Side-chain changes in a minibinder against a Sulfolobales transcriptional repressor

The starting design is a 67-residue minibinder that lays two strands across a mostly helical surface of its target, a transcriptional repressor from Sulfolobales.

Target sequence: MLSVANDYRLGMDLAEELRSKGLKVTPQRLAVLRVVSSGGHYTGEQIYEMLKKSEPGISLSTIYNSLEALRESGLLNSFEARGVTWYEFRKEPHANVICLDTGEIVDVDVDLSQLTSSIDSKGMRTRGVNLVVYAECRPNETAPQGGADGR

Starting binder sequence: MSLRERLIERLREAIEAIEANEEEDGEVPYFIEAEDEDGSDSALHAIYGENKKEAIEELRKILEALQ

Predicted starting complex, target first:
Amino acid sequence: MLSVANDYRLGMDLAEELRSKGLKVTPQRLAVLRVVSSGGHYTGEQIYEMLKKSEPGISLSTIYNSLEALRESGLLNSFEARGVTWYEFRKEPHANVICLDTGEIVDVDVDLSQLTSSIDSKGMRTRGVNLVVYAECRPNETAPQGGADGR
Amino acid sequence: MSLRERLIERLREAIEAIEANEEEDGEVPYFIEAEDEDGSDSALHAIYGENKKEAIEELRKILEALQ
């Protein structure tokens, strides 16, 4: 009962997000937003596979059209990593750190004010920033001494 | 319980919740989400009705297709 009420309220919240960007509310856009708004990073194929289970006739092209509309509106962010496009919900500025040693994609908060101020001072207007950083995420995680008489 | 059975349960719950909502002039955006018993499989579906009647009709169509 309570979880059903939460689903309705979430639907209204996401519909308002769409309207705030001038987008028509559709089931496909709501579904894509719902998946991505839960956090994490998704490819279009991953989103398609999740939605196809309850709507077998849905096409990959429909999913990508929805993703592109949402990205152009600013509700989703996208970046290229390891040969594929990834999508995430729009949130505070961050870097997507691609962990070369673990394969993870990790969000790291970033302050972009210095960058955007520098761009503004040249008479330009920043329309978006995508930061993809390639890193070793566990460079100091070697065999620790804990467990072999290392009290 | 199978993912299909849980989806059917969720759809019936959604219809009941929307019907019980006393007054609704506006749209009904709504999510139906289900997981199978061990959480290894899941599904999500969104509906959008311009009013309660449209939303319930859409949910009933989905429910009929699953049965």
């Amino acid at each position: 009962m309570l979880s059903v009420a939460n689903d309705y309220r979430l639907g209204m919240d996401l519909a308002e997000e769409l309207r705030s960007k001038g987008l028509k509310v559709t089931p496909q856009r709501l579904a894509v937003l719902r998946v991505v708004s839960s956090g994490g990073h998704y490819t279009g194929e991953q989103i398609y596979e999740m939605l196809k289970k309850s709507e077998p006739g849905i096409s990959l092209s429909t999913i990508y059209n929805s993703l592109e509309a949402l990205r152009e509106s600013g509700l989703l962010n996208s970046f290229e990593a390891r040969g594929v496009t990834w999508y995430e919900f729009r949130k505070e500025p961050h870097a997507n750190v691609i962990c070369l040693d673990t394969g993870e994609i990790v969000d790291v908060d970033v302050d972009l004010s210095q960058l955007t101020s520098s761009i503004d001072s040249k008479g330009m207007r920043t329309r978006g920033v995508n930061l993809v950083v390639y890193a070793e995420c566990r460079p100091n995680e070697t065999a620790p001494q804990g467990g072999a008489d290392g009290r | 319980m199978s993912l299909r059975e849980r989806l059917i349960e969720r759809l019936r719950e959604a219809i009941e919740a929307i019907e019980a909502n006393e007054e609704e002039d506006g749209e009904v955006p709504y999510f139906i989400e289900a997981e199978d018993e061990d959480g290894s499989d899941s599904a999500l579906h969104a509906i959008y009705g311009e009013n309660k009647k449209e939303a319930i009709e859409e949910l009933r169509k989905i429910l009929e297709a699953l049965q």

On the binder's first strand, Val28, Pro29 and Tyr30 follow the target helix from Val4 to Ala15, while Phe31 sits among target Leu10, Gly11, Leu14, Leu30 and Arg34. The second strand brings Leu44, Ala46 and Tyr48 onto a largely nonpolar patch around target Pro27, Leu30 and Ala31. Binder Glu27, Glu33 and Asp41 form salt bridges with target Arg19, Arg34 and Lys53, respectively.

All structures are computed, and each outcome is inferred from how a predicted interface scores, not from measurement. Every variant is built on and compared with the best design so far, called the baseline.

E27D/E33Q ranks worse than the starting design and is set aside. The variant cannot be placed reliably on the target, so its contacts are unknown. Aspartate shortens the loop side chain that reached target Met12 and Arg19, and glutamine removes the first-strand charge that paired with target Arg34. Weakening either salt bridge could account for the result.

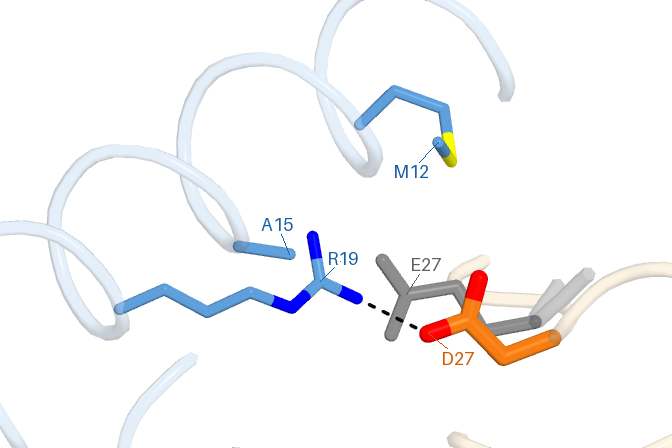
E27D beside target Met12, Ala15 and Arg19, with the old side chain in gray, the new one in orange and target residues in blue. In every panel, a dashed line is a polar contact in that particular model; the discussion ignores those that don't recur across predictions.

A17F/P29V is predicted to bind better and becomes the baseline. In the binder's first helix, Ala17 touched only target Val4, whereas the phenylalanine ring also reaches Ala5 and Tyr8. Binder Val29 keeps target Gly11 and Met12 and trades Ala15 for Leu30. Elsewhere, the binder gains contacts with target Lys53 and Val35. Broader nonpolar coverage may help, as may valine's greater suitability for a strand.

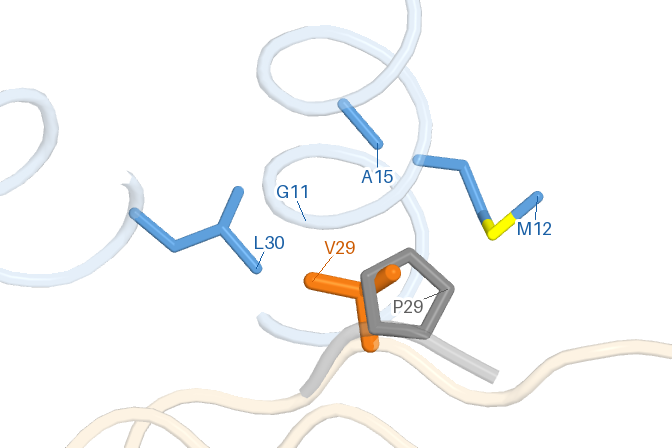
P29V with target Gly11, Met12, Ala15 and Leu30.

F31R/L44F scores far below the baseline, and no dependable model of the complex emerges. Arginine probably brings a positive charge among the target leucines and next to Arg34. The rigid ring at binder position 44 may also crowd the space that leucine filled against target Ala31, Arg34, Val35 and Leu51.

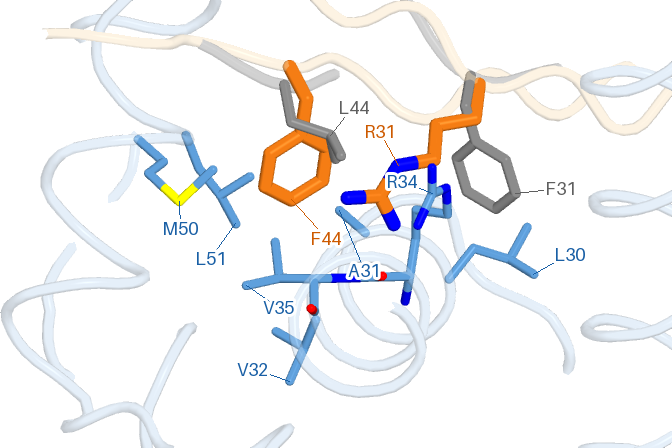
F31R/L44F overlaid on the baseline pose, near target Leu30, Ala31, Arg34, Val35 and Leu51.

F31A/A46M is computed to be unfavorable. Binder Ala31 makes a backbone hydrogen bond with target Asp7 and still touches Leu10, but gives up Gly11, Leu14, Leu30 and Arg34. Binder Met46 meets the same target residues as alanine did, Pro27, Leu30 and Ala31. The missing ring is a likely cost, though methionine's bulk may contribute, and a new salt bridge from binder Arg10 to target Asp7 does not rescue the variant.

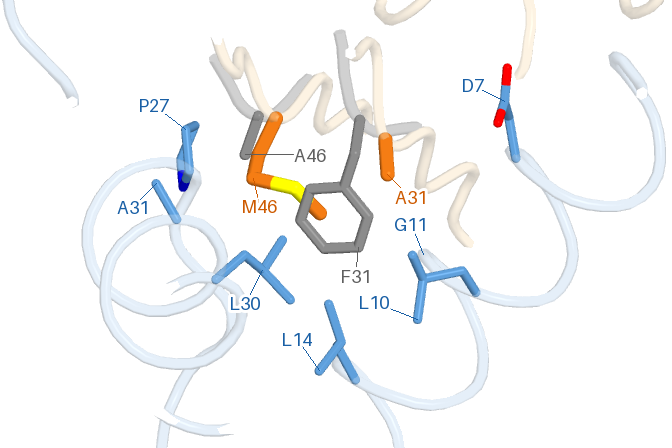
F31A/A46M with target Asp7, Leu10, Leu14, Pro27, Leu30 and Ala31.

F17G/G26E ranks about level with the baseline, which is retained. Glycine at binder position 17 loses target Ala5 and Tyr8 and only grazes Val4, while binder loop position 26 has no lasting partner before or after. Either the ring at 17 matters little, or the glutamate offsets its loss.

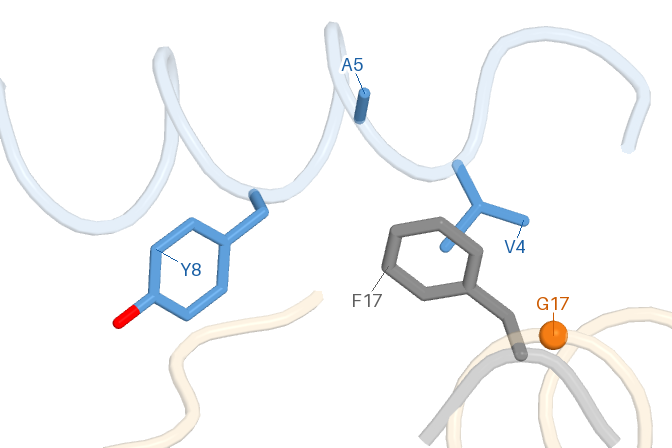
F17G opposite target Val4, Ala5 and Tyr8.

With L44M/A46L, the design is far inferior by the score, and its placement becomes uncertain. In the baseline, binder Ala46 lies against target Pro27, Leu30 and Ala31, where leucine may be too bulky. Flexible methionine may also fit less well than binder Leu44 between target Ala31 and Leu51.

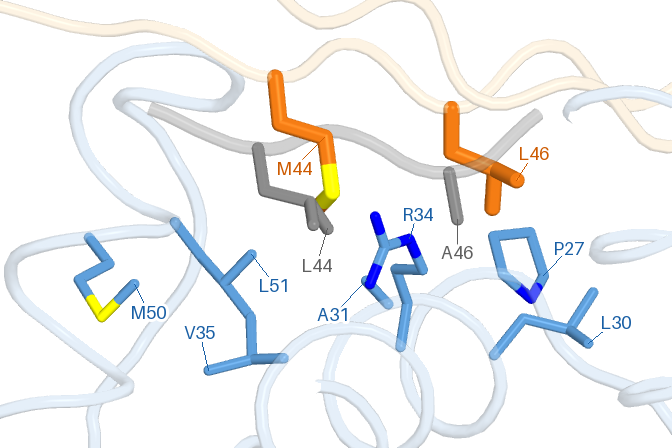
L44M/A46L with target Pro27, Leu30, Ala31, Arg34 and Leu51.

F17H/E27K/F31E ranks far worse, again without a trustworthy bound structure. Lysine reverses the charge that paired with target Arg19, glutamate puts an acid where the ring met the target leucines, and histidine offers a more polar face to target Val4 and Tyr8. Any of these could contribute.

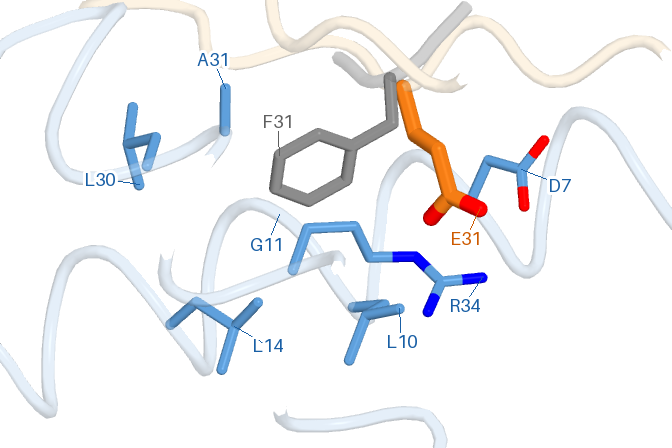
F31E overlaid on the baseline pose, among target Leu10, Gly11, Leu14, Leu30 and Arg34.

Y30F/Y48F scores below the baseline. Each mutation removes only a hydroxyl. Binder Phe30 keeps target Val4 and Tyr8 and adds Asp7, while binder Phe48 holds target Val25 and Pro27 but loses Leu30. Binder Glu27 also leaves target Met12, and binder Leu44 loses a backbone hydrogen bond to target Met50, suggesting a subtle change in seating.

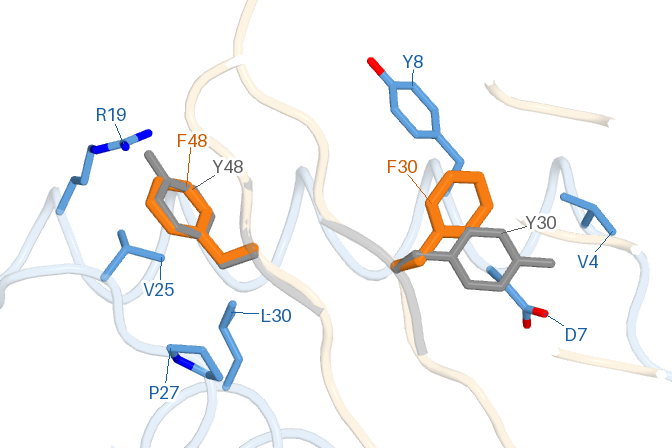
Y30F/Y48F with target Val4, Asp7, Tyr8, Val25, Pro27 and Leu30.

F31D/S42V is predicted to bind far worse, and its position on the target is unresolved. Binder Ser42, on the second strand, made only glancing contact with target Met50 and Lys53, so suspicion falls mainly on position 31. Aspartate is too short to span the surface that the ring covered, and burying its charge among leucines would mean shedding water with little in return.

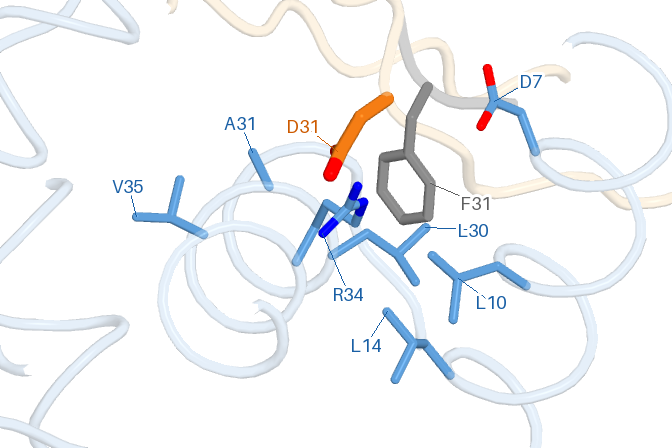
F31D overlaid on the baseline pose, near target Asp7, Leu10, Leu14, Leu30 and Arg34.

N21M/A43I is superior by the score, and both mutations are carried forward. In a binder loop, Met21 rests on target Tyr8, which asparagine only brushed, and binder Val28 now meets that ring too. On the second strand, Ile43 extends alanine's contact with target Lys53 to Ser54. The added nonpolar surface seems to outweigh the contacts lost by binder Leu3, Leu7 and Glu27.

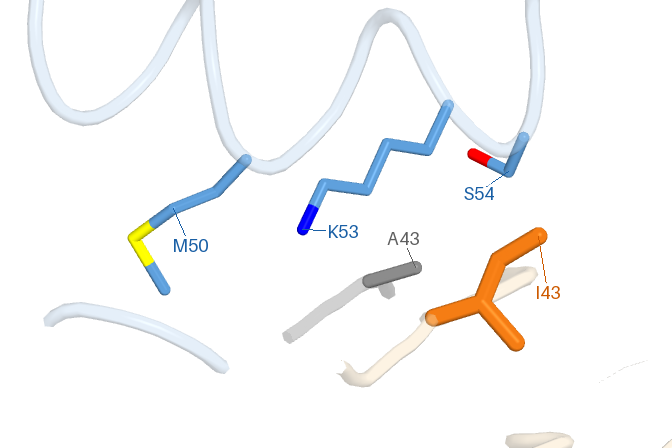
A43I beside target Met50, Lys53 and Ser54.

F31L/S42R is predicted to bind worse than this new baseline. Leucine keeps target Leu10, Gly11 and Arg34 but falls short of Leu14 and Leu30. At binder position 42, a backbone hydrogen bond to target Lys53 gives way to a positive charge near target Arg34. Loss of the broad, flat ring and charge repulsion are both plausible costs.

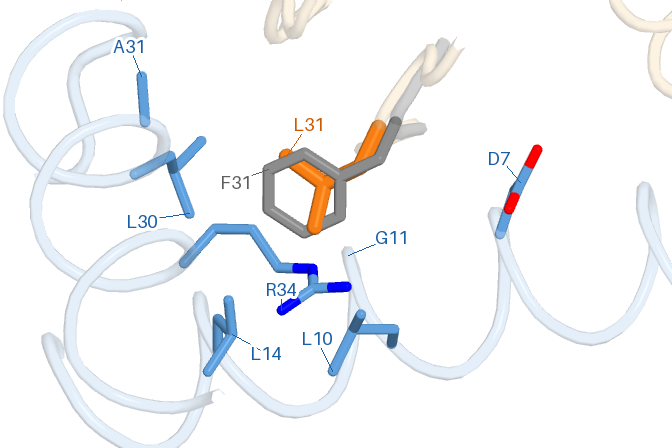
F31L with target Leu10, Gly11, Leu14, Leu30 and Arg34.

F17Y/F31M/E33D ranks worse, although the contacts hardly change. Binder Tyr17 still covers target Val4, Ala5 and Tyr8, and binder Asp33 keeps the salt bridge to target Arg34. Binder Met31 reaches every residue that phenylalanine did and adds a backbone hydrogen bond to target Asp7. These contacts do not explain the result, though a flexible chain may touch the same neighbors as a ring while fitting them less snugly.

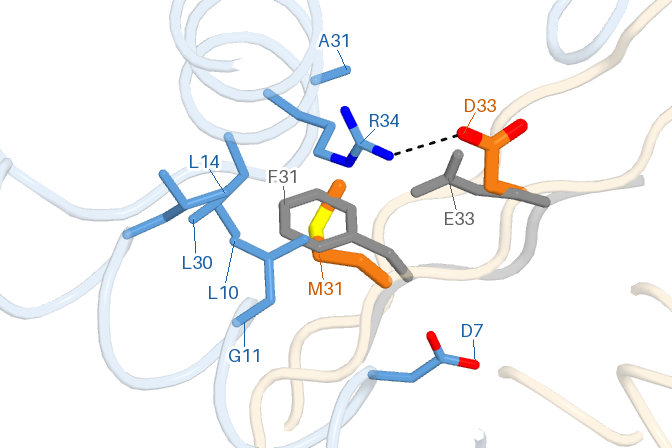
F31M/E33D with target Asp7, Leu10, Gly11, Leu14, Leu30 and Arg34.

G26E/E64D scores above the baseline and replaces it. Neither the binder's loop position 26 nor position 64 in its second helix has a persistent target contact, before or after. Elsewhere, binder Arg10 gains a hydrogen bond to target Ser3 and a salt bridge to target Asp7. The benefit is presumably indirect, perhaps through the shape of the loop once its flexible glycine is replaced.

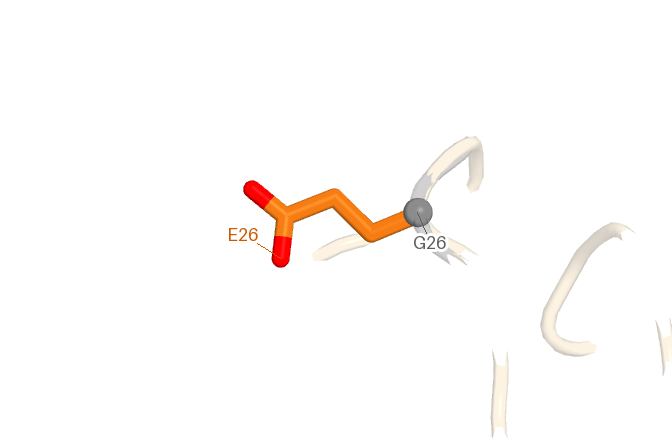
G26E, with no target residue near enough to be drawn.

R12E/Y30V/E58K is computed to be favorable, and all three mutations are kept. The charge reversals lie in the binder's helices, with no regular partner on the target. Binder Val30 retains target Asp7 and Tyr8 but no longer reaches Val4, and binder Arg10 loses its links to target Ser3 and Asp7. Contacts alone therefore cannot account for the gain. Valine's preference for strands, or altered charge pairing within the binder, may steady the fold.

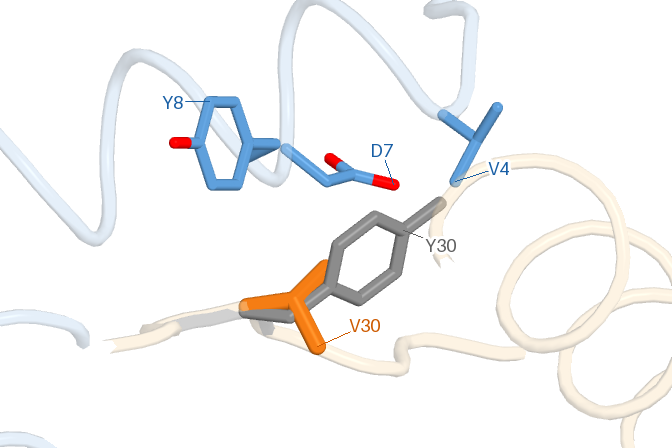
Y30V opposite target Val4, Asp7 and Tyr8.

With S42P/H45I, the design scores far below the baseline. Binder Pro42 keeps the backbone hydrogen bond to target Lys53, and binder Ile45 lies against target Ser54 as histidine did. Binder Ala46 loses target Leu30, which seems little for so large a drop. Proline restricts the backbone and lacks an amide hydrogen, so it may distort the start of the second strand.

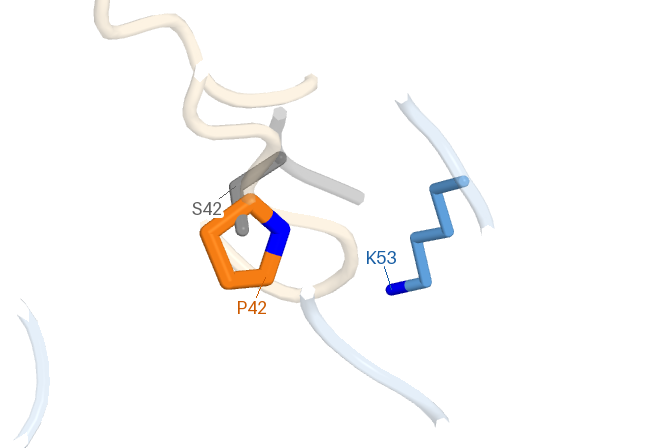
S42P beside target Lys53.

F17Y/V29M is far inferior by the score. Binder Tyr17 meets target Val4, Ala5 and Tyr8, and binder Met29 meets target Gly11, Met12 and Leu30, just as their predecessors did, so the contacts offer no explanation. Methionine may be too long for the space over target Gly11. The added hydroxyl at 17 cannot be cleared, since the other variant carrying it also ranks worse.

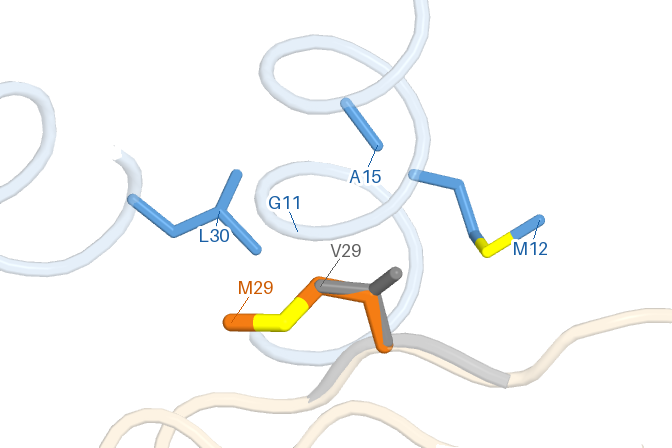
V29M with target Gly11, Met12, Ala15 and Leu30.

M21L/E33W/H45T is computed to be strongly unfavorable. Binder Leu21 still rests on target Tyr8. Binder Trp33 lies against target Arg34 and Met50 but cannot form glutamate's salt bridge, and binder Thr45 only skims target Ser54. The lost charge pair is a plausible cause, alongside looser contact on the second strand.

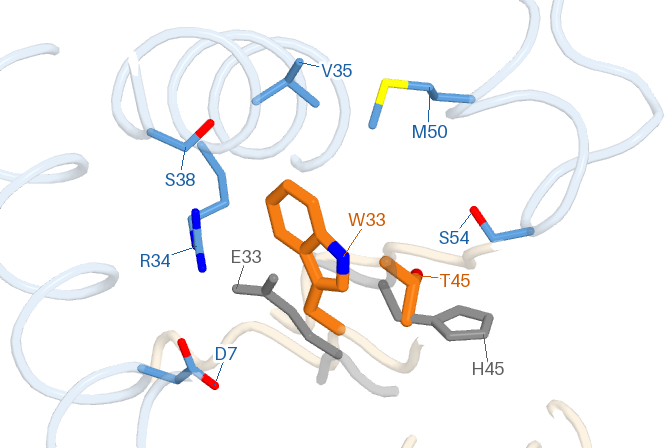
E33W/H45T with target Asp7, Arg34, Met50 and Ser54.

A14Q/E27A/F31Y ranks far worse and yields no reliable complex. Alanine at binder position 27 cannot pair with target Arg19, and tyrosine would push a polar hydroxyl toward the target leucines. Glutamine also adds bulk in the binder's first helix, where Ala14 lightly touched target Val4. Their separate effects are unknown.

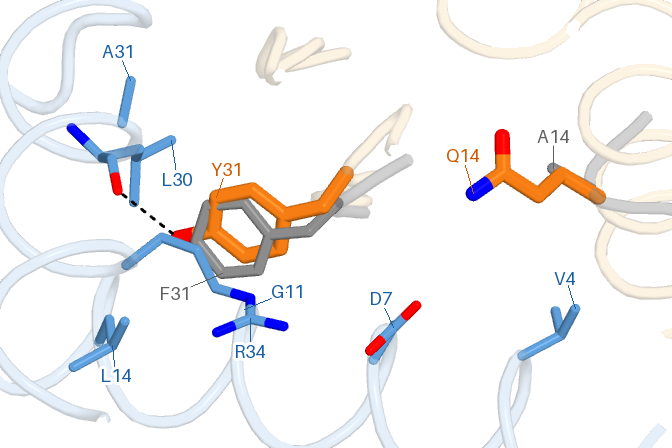
A14Q/F31Y with target Val4, Asp7, Gly11, Leu14, Leu30 and Arg34.

The best design overall is the baseline reached with R12E/Y30V/E58K. Relative to the start it carries R12E/A17F/N21M/G26E/P29V/Y30V/A43I/E58K/E64D. It ranks far better than the starting design, and its interface is predicted with confidence.

Final binder sequence: MSLRERLIERLEEAIEFIEAMEEEDEEVVVFIEAEDEDGSDSILHAIYGENKKEAIEKLRKILDALQ

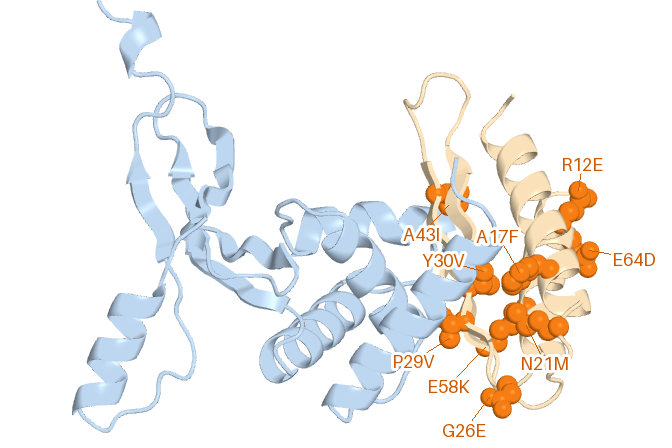
The whole final complex, with the target in pale blue, the binder in pale orange and the side chains that differ from the start as orange spheres.

Against this target, the predictions favor two strands with a closely fitted nonpolar face, though every preference is inferred from mutations made in combination. At its center is binder Phe31, among target Leu10, Gly11, Leu14, Leu30 and Arg34. Every variant that replaces it ranks worse, and those that put a charge or a tyrosine there rank far worse. Around it, the favored binder residues are a compact valine at 29, leucine at 44, a small alanine at 46 and tyrosine at 48. Variants with longer or bulkier side chains at 29, 44 or 46 than these all score below their baselines.

The edges appear more accommodating. The better-ranked designs cover target Tyr8 with binder Phe17, Met21, Val28 and Val30, although the need for a ring at 17 is uncertain, and they set binder Ile43 against target Lys53 and Ser54. The predictions also favor keeping binder Glu27 and Glu33 opposite target Arg19 and Arg34, along with Ser42 and His45 on the second strand. Binder Asp41 pairs with target Lys53 but is never varied. The changes they disfavor are polar groups or extra bulk in the center, loss of the acids facing the target arginines, and proline or arginine at binder position 42.